Designing a nanobody against a polymerase nucleotidyl transferase domain

An aspartate juts from a helix of the target, a polymerase nucleotidyl transferase domain-containing protein from Eubacteriales, placing a negative charge beside a proline and an isoleucine. Every verdict on binding here comes from a predicted interface, with structures and outcomes alike computed rather than measured.

The target sequence: MPQTSNRVNEIVRQYLSALSQNGVPIQAAYLFGSQAKGTAGPYSDIDLIVISKAFKDMPQWRRWEILGDALAEVMEPIEVRGYTPEEIDQAQKQRAGFLYEILSGPETVEYRL

The starting nanobody: QVQLVESGGGLVQSGDSLRLSCTASGRHVFLYILGWYRQAPGKRRELVADISFSGITNYADSVKGRFTISRDNTKDTVYLQMNSLKPEDTAVYYCNAANKFFGVDYWGKGTQVTVSS

Predicted starting complex, target first:
């Protein structure tokens, strides 16, 4: 299996810590894309999904604002999306779509604080 | 691979309570539905209860109102509180982890629960 570099792992954990310090409880996070597959080039983004109860009843643009506030602390190109645990459950039931494809991927890497 | 370690079984009297626990470890265990199945001698293994990581529960009709499943995602542990036990609850209880994405189910080794009259 491809391995995520130690640098990327450190960046992800720093980002998740920043989110937590901002009052966003982290149920889990998942790294996907080229960094997870080991195919990243020198300019590849870090692709991340964050699961938090804090996003309940929150439109995506607000989730993007909250997620973006923590990016300033990491200064790395992270492309991040936020979902609730309930949205993940629903994706499992439907067995289709973006979340299903990402979370079922063999290279996807889980993080928990 | 997911590993499941059960505890809490034993021999009790009718009307007693027991609490089973099962700790899951391995890849992506947070996403699994965790639960309990039981098998009495000569019978098919049957679902007792399960719970998703977001807290959605299912119960067999025979245990509704007596058994409660709960889950601690910080410890990846599922609990089955078994109240008002009956001799009919006598079985080996197996922890199960089901991954709806691509998973083959994972099973614990089982823990014996025996309820005497």
């Amino acid at each position: 299996m491809p391995q995520t570099s130690n640098r990327v792992n450190e960046i992800v954990r720093q980002y998740l810590s920043a989110l937590s310090q901002n009052g966003v409880p982290i149920q889990a996070a998942y790294l996907f894309g080229s960094q997870a597959k080991g195919t990243a080039g020198p300019y590849s983004d870090i692709d991340l999904i964050v699961i938090s109860k804090a996003f309940k009843d929150m439109p995506q643009w607000r989730r993007w604002e909250i997620l973006g506030d923590a990016l300033a602390e990491v200064m790395e190109p992270i492309e991040v999306r936020g979902y609730t645990p309930e949205e993940i459950d629903q994706a499992q039931k439907q067995r289709a779509g973006f979340l299903y494809e990402i979370l079922s991927g063999p290279e996807t890497v889980e993080y928990r604080l | 691979q997911v590993q499941l370690v059960e505890s809490g079984g034993g021999l009790v009297q009718s009307g007693d309570s027991l609490r089973l626990s099962c700790t899951a470890s391995g890849r992506h265990v947070f996403l699994y539905i965790l639960g309990w199945y039981r098998q009495a001698p000569g019978k098919r293994r049957e679902l007792v209860a399960d719970i998703s990581f977001s807290g959605i529960t299912n119960y067999a009709d025979s245990v509704k109102g007596r058994f409660t499943i709960s889950r601690d995602n910080t410890k990846d542990t599922v609990y089955l509180q078994m109240n008002s036990l009956k001799p009919e609850d006598t079985a080996v209880y197996y922890c199960n982890a089901a991954n709806k994405f691509f998973g083959v189910d994972y099973w614990g080794k089982g823990t014996q629960v025996t309820v005497s009259s």

Numbering is sequential along each chain and follows no antibody scheme. The aspartate is the target's Asp89, which meets the nanobody's CDR2 loop, while CDR1 reaches the target's strands and CDR3 lies against its helices. Each candidate carries one mutation in the nanobody and is compared with the baseline, the best design so far.

What does arginine in place of Phe102 do in CDR3? The candidate ranks higher and becomes the baseline. Phenylalanine rests on the target's Ser104, and the longer arginine reaches Pro106 too. The nanobody's Phe30, Leu31 and Phe101 gain contacts while its Arg27 and Phe53 lose some, so the benefit may partly reflect a resettled interface.

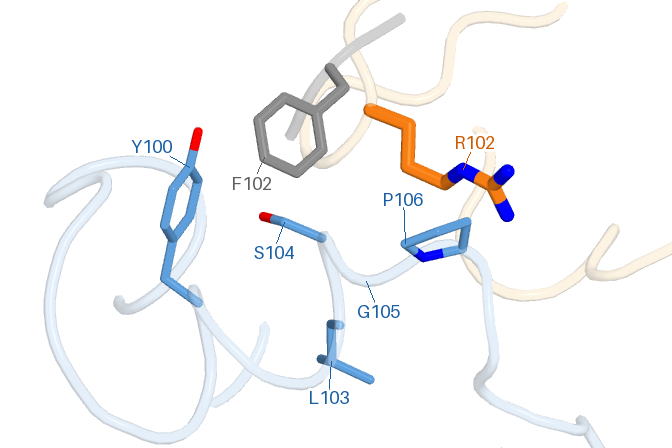
Arginine in place of Phe102, with the old side chain gray, the new one orange and target residues, including Ser104 and Pro106, blue. The close-ups each come from a single predicted structure, whose polar contacts are dashed; the text counts only contacts that most of the models share.

How does glutamine in place of Phe101 fare next door? It ranks far lower, and the baseline stays. The ring lies against the target's Ile88, Ala91, Gln92, Tyr100 and Leu103, a largely nonpolar patch. Glutamine yields no reliable binding pose, plausibly because a flexible, polar side chain covers that surface poorly.

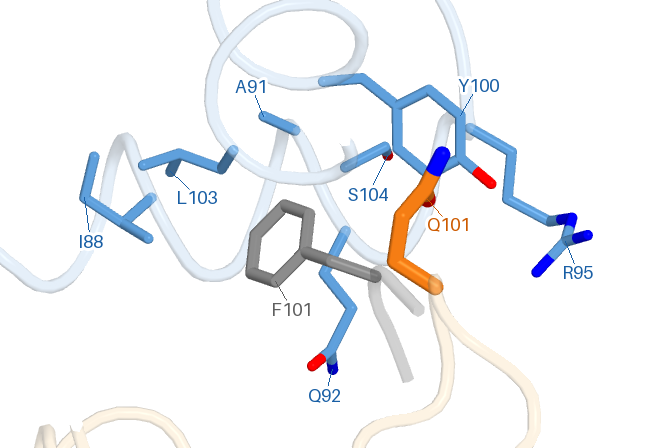
Glutamine in place of Phe101, overlaid on the earlier pose, near target Ile88, Ala91, Tyr100 and Leu103.

What happens in CDR1 with phenylalanine in place of Leu31? The mutation is predicted to impair binding severely and is dropped. Leucine nestles against the target's Tyr30 and Leu103, whereas the candidate cannot be placed with confidence. Both side chains are hydrophobic, so the ring's bulk is the likely problem.

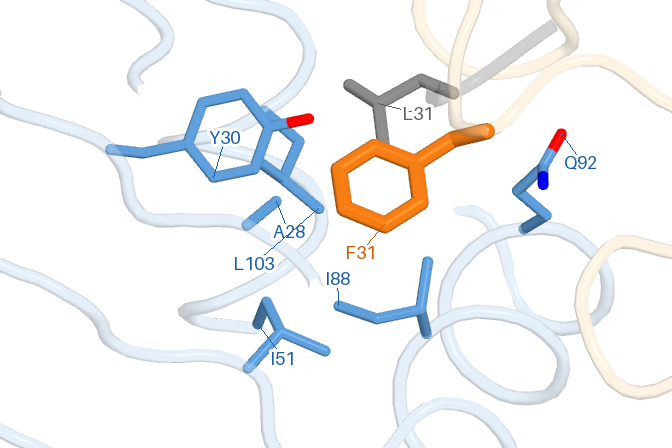
Phenylalanine in place of Leu31, with target Tyr30, Ile88 and Leu103.

And serine in place of Ile33, in the same loop? This is computed to be unfavorable and is not kept. Isoleucine only grazes the target's Gln92, and serine makes no lasting contact. So small a loss hardly explains the result; isoleucine may help support the nanobody's own loops.

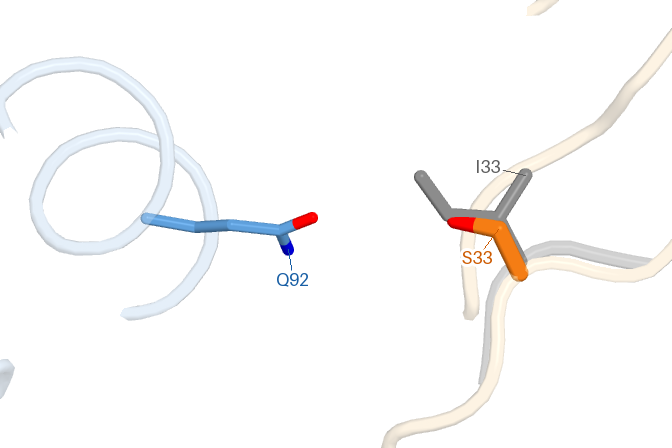
Serine in place of Ile33, beside target Gln92.

What comes of aspartate in place of Ser52 in CDR2? The baseline stands, as this candidate ranks much lower. Serine hydrogen bonds to the target's Asp89, and with aspartate no dependable pose emerges. Replacing a hydrogen bond donor with a second negative charge probably turns attraction into repulsion.

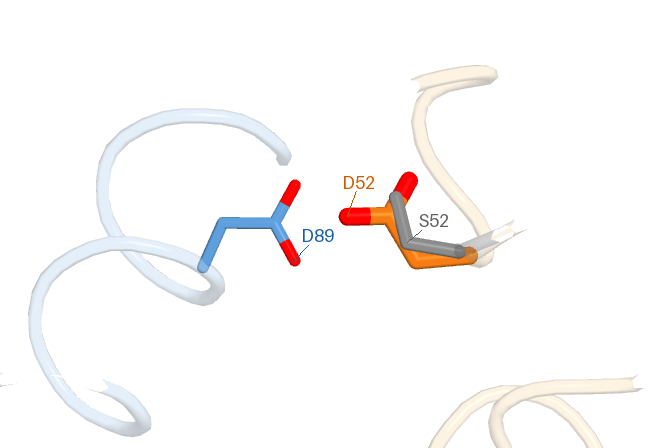
Aspartate in place of Ser52, overlaid on the earlier pose, beside target Asp89.

How about leucine in place of Phe53, one position along? It is predicted to improve binding and joins Arg102 in the baseline. Leucine keeps the ring's contacts with the target's Ile88 and Asp89 and adds Pro85. Backbone hydrogen bonds also form from the nanobody's Ser54 to Asp89 and from its Lys100 to the target's Gln92, suggesting that the smaller side chain lets the binder sit more snugly.

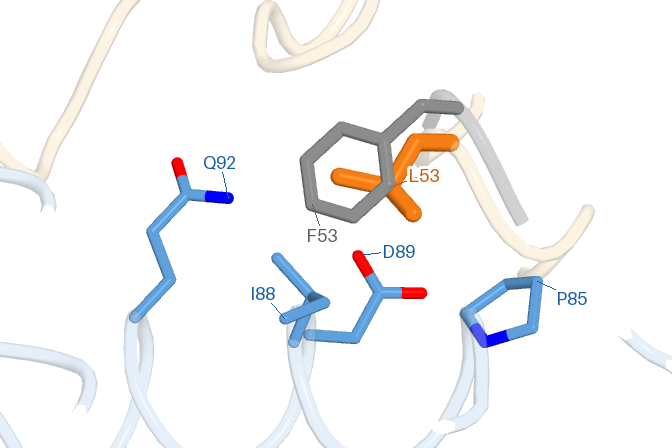
Leucine in place of Phe53, with target Pro85, Ile88, Asp89 and Gln92.

Where does histidine in place of Phe101 rank? It ranks far lower and is set aside. Phenylalanine's broad contact, spanning the target's Ile88 to Ser104, gives way to an uncertain pose. Histidine is aromatic too, but seems too small or too polar for this patch.

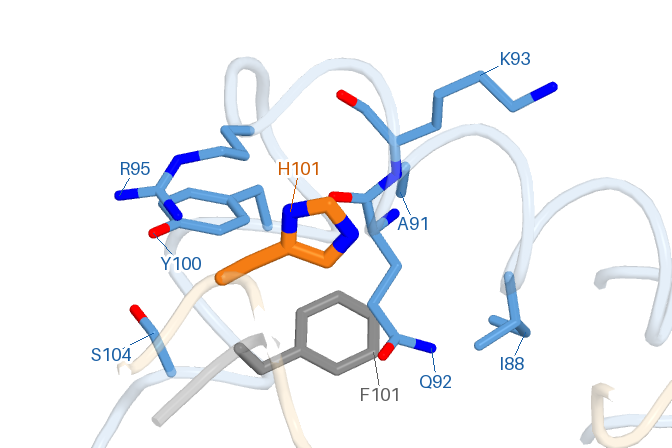
Histidine in place of Phe101, overlaid on the earlier pose, near target Ile88, Ala91, Gln92 and Tyr100.

What follows from isoleucine in place of Leu31? The ranking is about the same, so leucine stays. Isoleucine holds the target's Leu103 but lets go of Tyr30, while neighboring CDR1 residues trade some contacts for others. An aliphatic side chain of equal size appears acceptable despite its different branching.

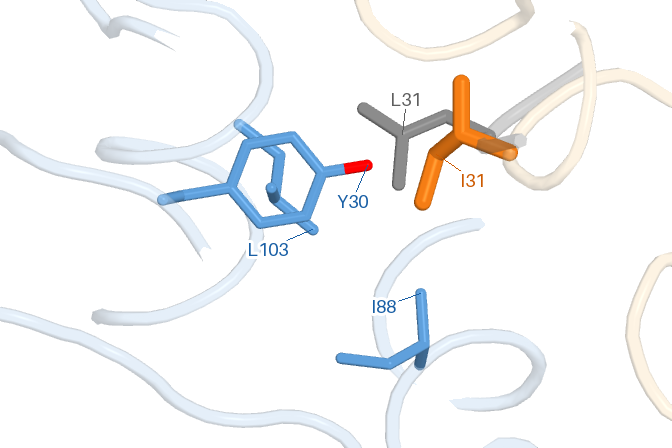
Isoleucine in place of Leu31, with target Tyr30, Ile88 and Leu103.

What is the effect of tryptophan in place of Phe30? It is computed to be strongly unfavorable and is discarded. Tryptophan retains contacts with the target's Gln27, Ala28, Ile51 and Arg112 and even adds Pro85, though the nanobody's His28 loses a hydrogen bond to the target's Thr108. These changes do not explain so large a drop, but the bigger ring may strain the fit.

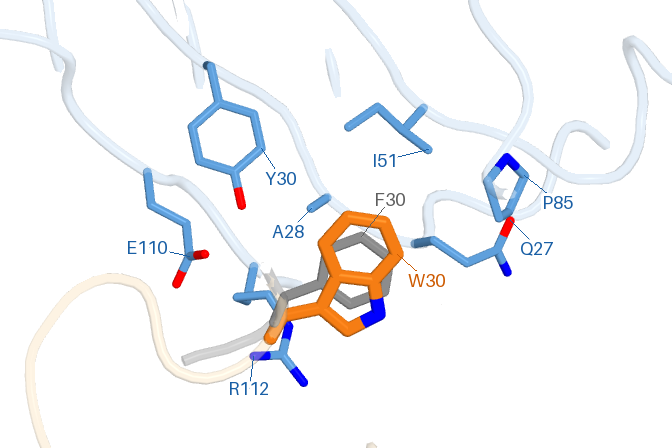
Tryptophan in place of Phe30, with target Gln27, Ala28, Ile51, Pro85 and Arg112.

How does isoleucine in place of Phe101 compare? This candidate ranks far below the baseline, which is retained. Isoleucine touches the target's Gln92 and Tyr100 but misses Ile88, Ala91, Leu103 and Ser104, and the nanobody's His28 loses contacts too. Hydrophobicity alone seems insufficient without the ring's reach and flat face.

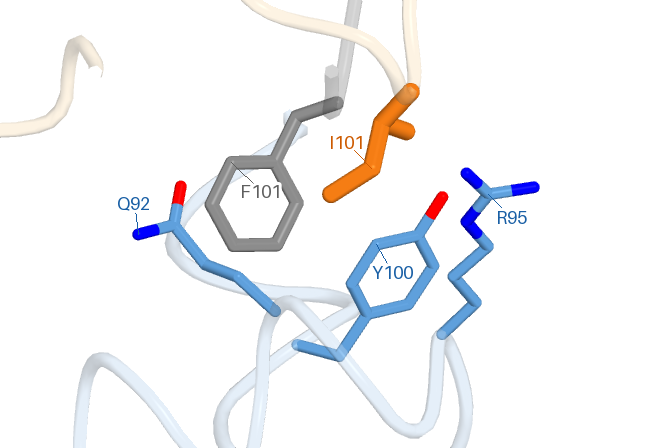
Isoleucine in place of Phe101, with the old binder overlaid on the new pose, near target Gln92, Arg95 and Tyr100.

What about arginine in place of Phe101? It is predicted to impair binding sharply, so phenylalanine remains. No trustworthy pose replaces the ring's packing on the target's helices. Arginine has length, but would presumably bring a charge into nonpolar surroundings.

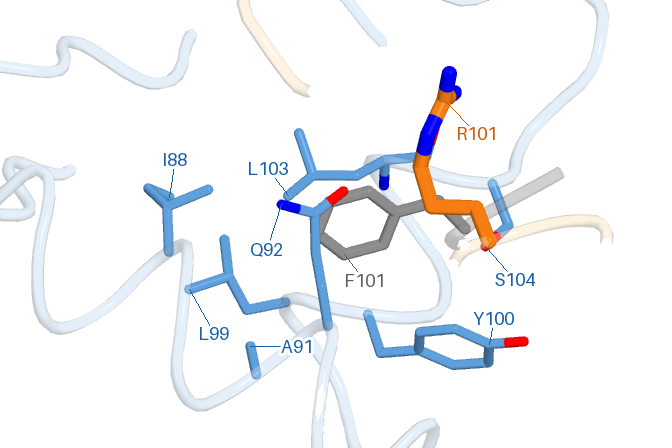
Arginine in place of Phe101, with target Ile88, Ala91, Tyr100 and Leu103.

Back in CDR1, what does histidine in place of Arg27 bring? The ranking barely moves, and the baseline is unchanged. Arginine hydrogen bonds to the backbone of the target's Thr108, while histidine merely brushes Thr108 and Pro106. That bond apparently contributes little.

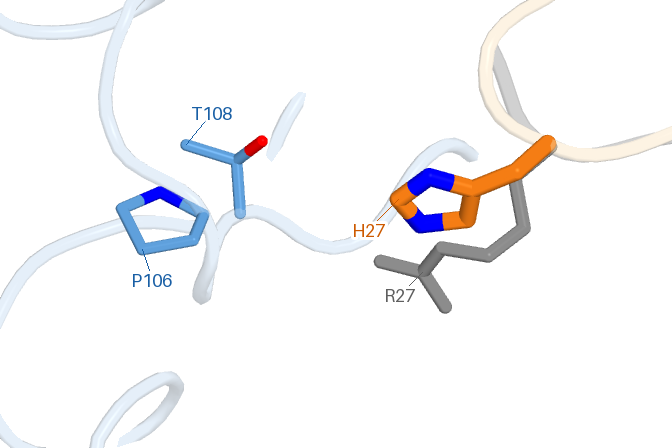
Histidine in place of Arg27, beside target Pro106 and Thr108.

And tyrosine in place of Arg27? It too is computed to be roughly neutral and is not adopted. Tyrosine has no persistent target contact, and the nanobody's Arg27 and His28 hydrogen bonds to the target's Thr108 all disappear. This edge of the interface seems forgiving.

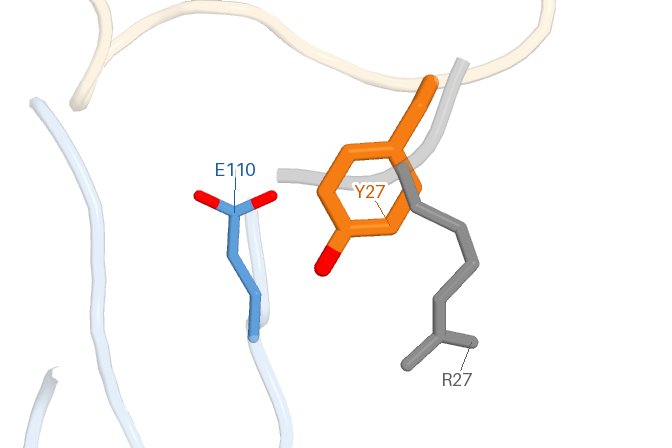
Tyrosine in place of Arg27, with the old binder overlaid on the new pose, near target Glu110.

What results from serine in place of His28? The mutation is computed to be favorable and enters the baseline. Histidine leans on the target's Tyr30, Val109 and Glu110 and hydrogen bonds to Thr108; serine exchanges all this for a hydrogen bond to Glu110. Several contacts elsewhere vanish, while the nanobody's Ile33 settles against the target's Gln92. A small hydroxyl paired with a carboxylate may be worth more than the ring's wider contact.

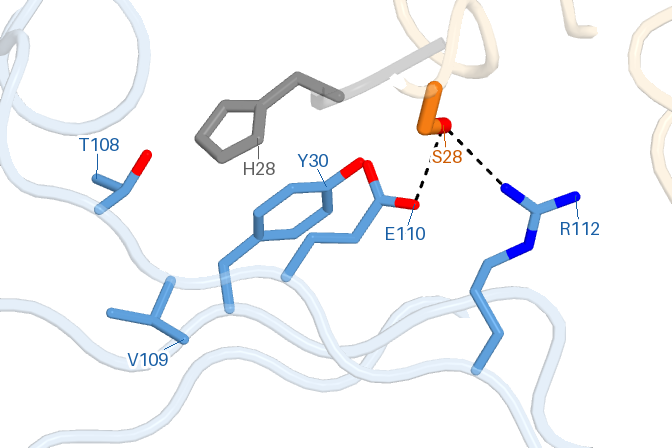
Serine in place of His28, with target Tyr30, Thr108, Val109 and Glu110.

How does glycine in place of Leu31 turn out? It ranks lower, and leucine is kept. The backbone hydrogen bond to the target's Gln92 survives, but packing on Tyr30 and Leu103 goes, as do the contacts of the nanobody's Arg102. Removing the side chain probably leaves a gap and loosens the loop.

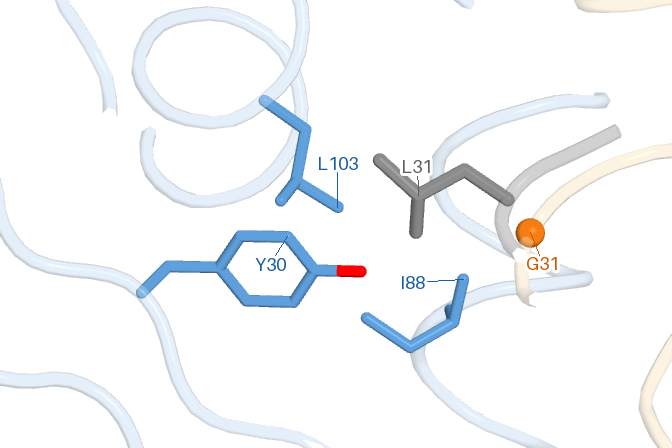
Glycine in place of Leu31, with target Tyr30, Ile88 and Leu103.

In CDR2, what does leucine in place of Ser54 do? Predicted binding is badly impaired, and the mutation is rejected. Serine tucks against the target's Pro85 and Glu86 and bonds to Asp89 through both backbone and hydroxyl. Leucine, which gives no credible pose, lacks that hydroxyl and may crowd the helix.

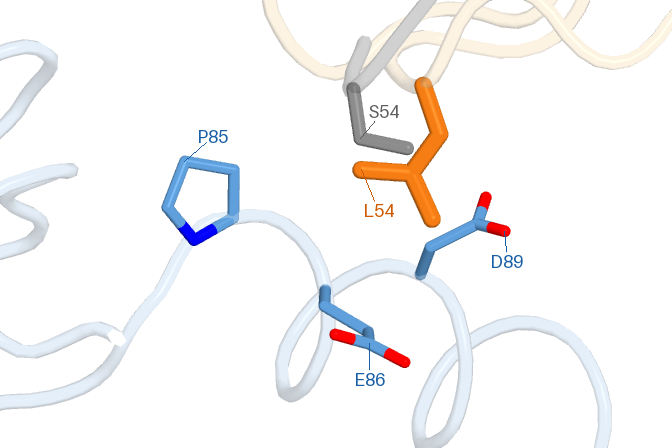
Leucine in place of Ser54, with target Pro85, Glu86 and Asp89.

And how does histidine in place of Ser54 fare? It ranks much lower, leaving the baseline intact. Histidine touches the target's Glu86 and Asp89 and keeps the backbone bond, but loses the side-chain bond to Asp89 and the contact with Pro85. Polarity apparently needs to come with serine's size and geometry.

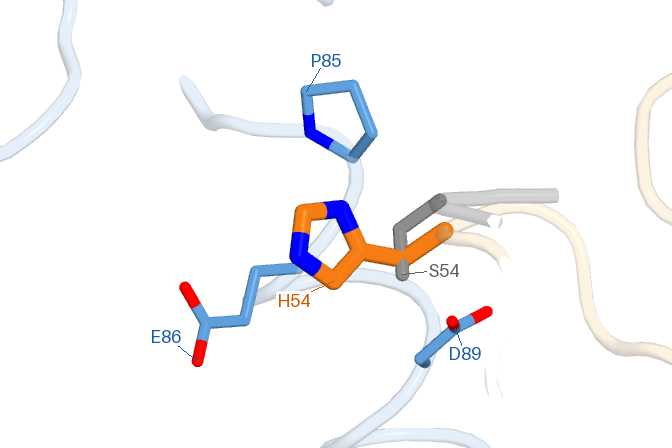
Histidine in place of Ser54, with target Pro85, Glu86 and Asp89.

The best design overall carries Ser28, Leu53 and Arg102. It ranks far higher than the starting nanobody, and its interface is predicted with confidence.

The final sequence: QVQLVESGGGLVQSGDSLRLSCTASGRSVFLYILGWYRQAPGKRRELVADISLSGITNYADSVKGRFTISRDNTKDTVYLQMNSLKPEDTAVYYCNAANKFRGVDYWGKGTQVTVSS

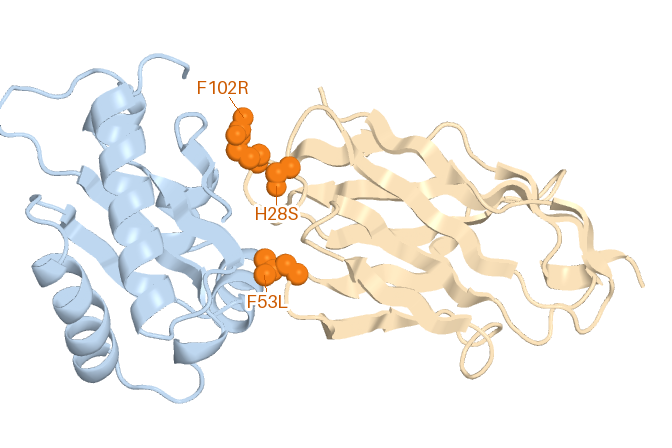
The whole final complex, with the target pale blue, the nanobody pale orange and the side chains that differ from the start as orange spheres.

The predictions favor a binder with closely fitted hydrophobic side chains. Its Phe101 covers the target's patch around Ile88, Ala91, Tyr100 and Leu103, where polar, charged and aliphatic substitutes all rank far lower. Position 31 suits leucine or isoleucine against the target's Leu103, with phenylalanine and glycine best avoided. Phenylalanine is preferred to tryptophan at 30, leucine to phenylalanine at 53, and isoleucine to serine at 33.

At the target's acidic residues, the predictions favor small hydrogen bond donors: the binder's Ser52 and Ser54 for Asp89, and its Ser28 for Glu110. They disfavor a negative charge at 52 and bulk at 54. Arginine suits binder position 102, beside the target's Ser104 and Pro106, while position 27 tolerates variety. The framework's Asn73 and Asp76 hold the target's Arg112 through a backbone hydrogen bond and a salt bridge, though their worth is untested. Across this site, the predictions reward the right size and chemistry more than added contact.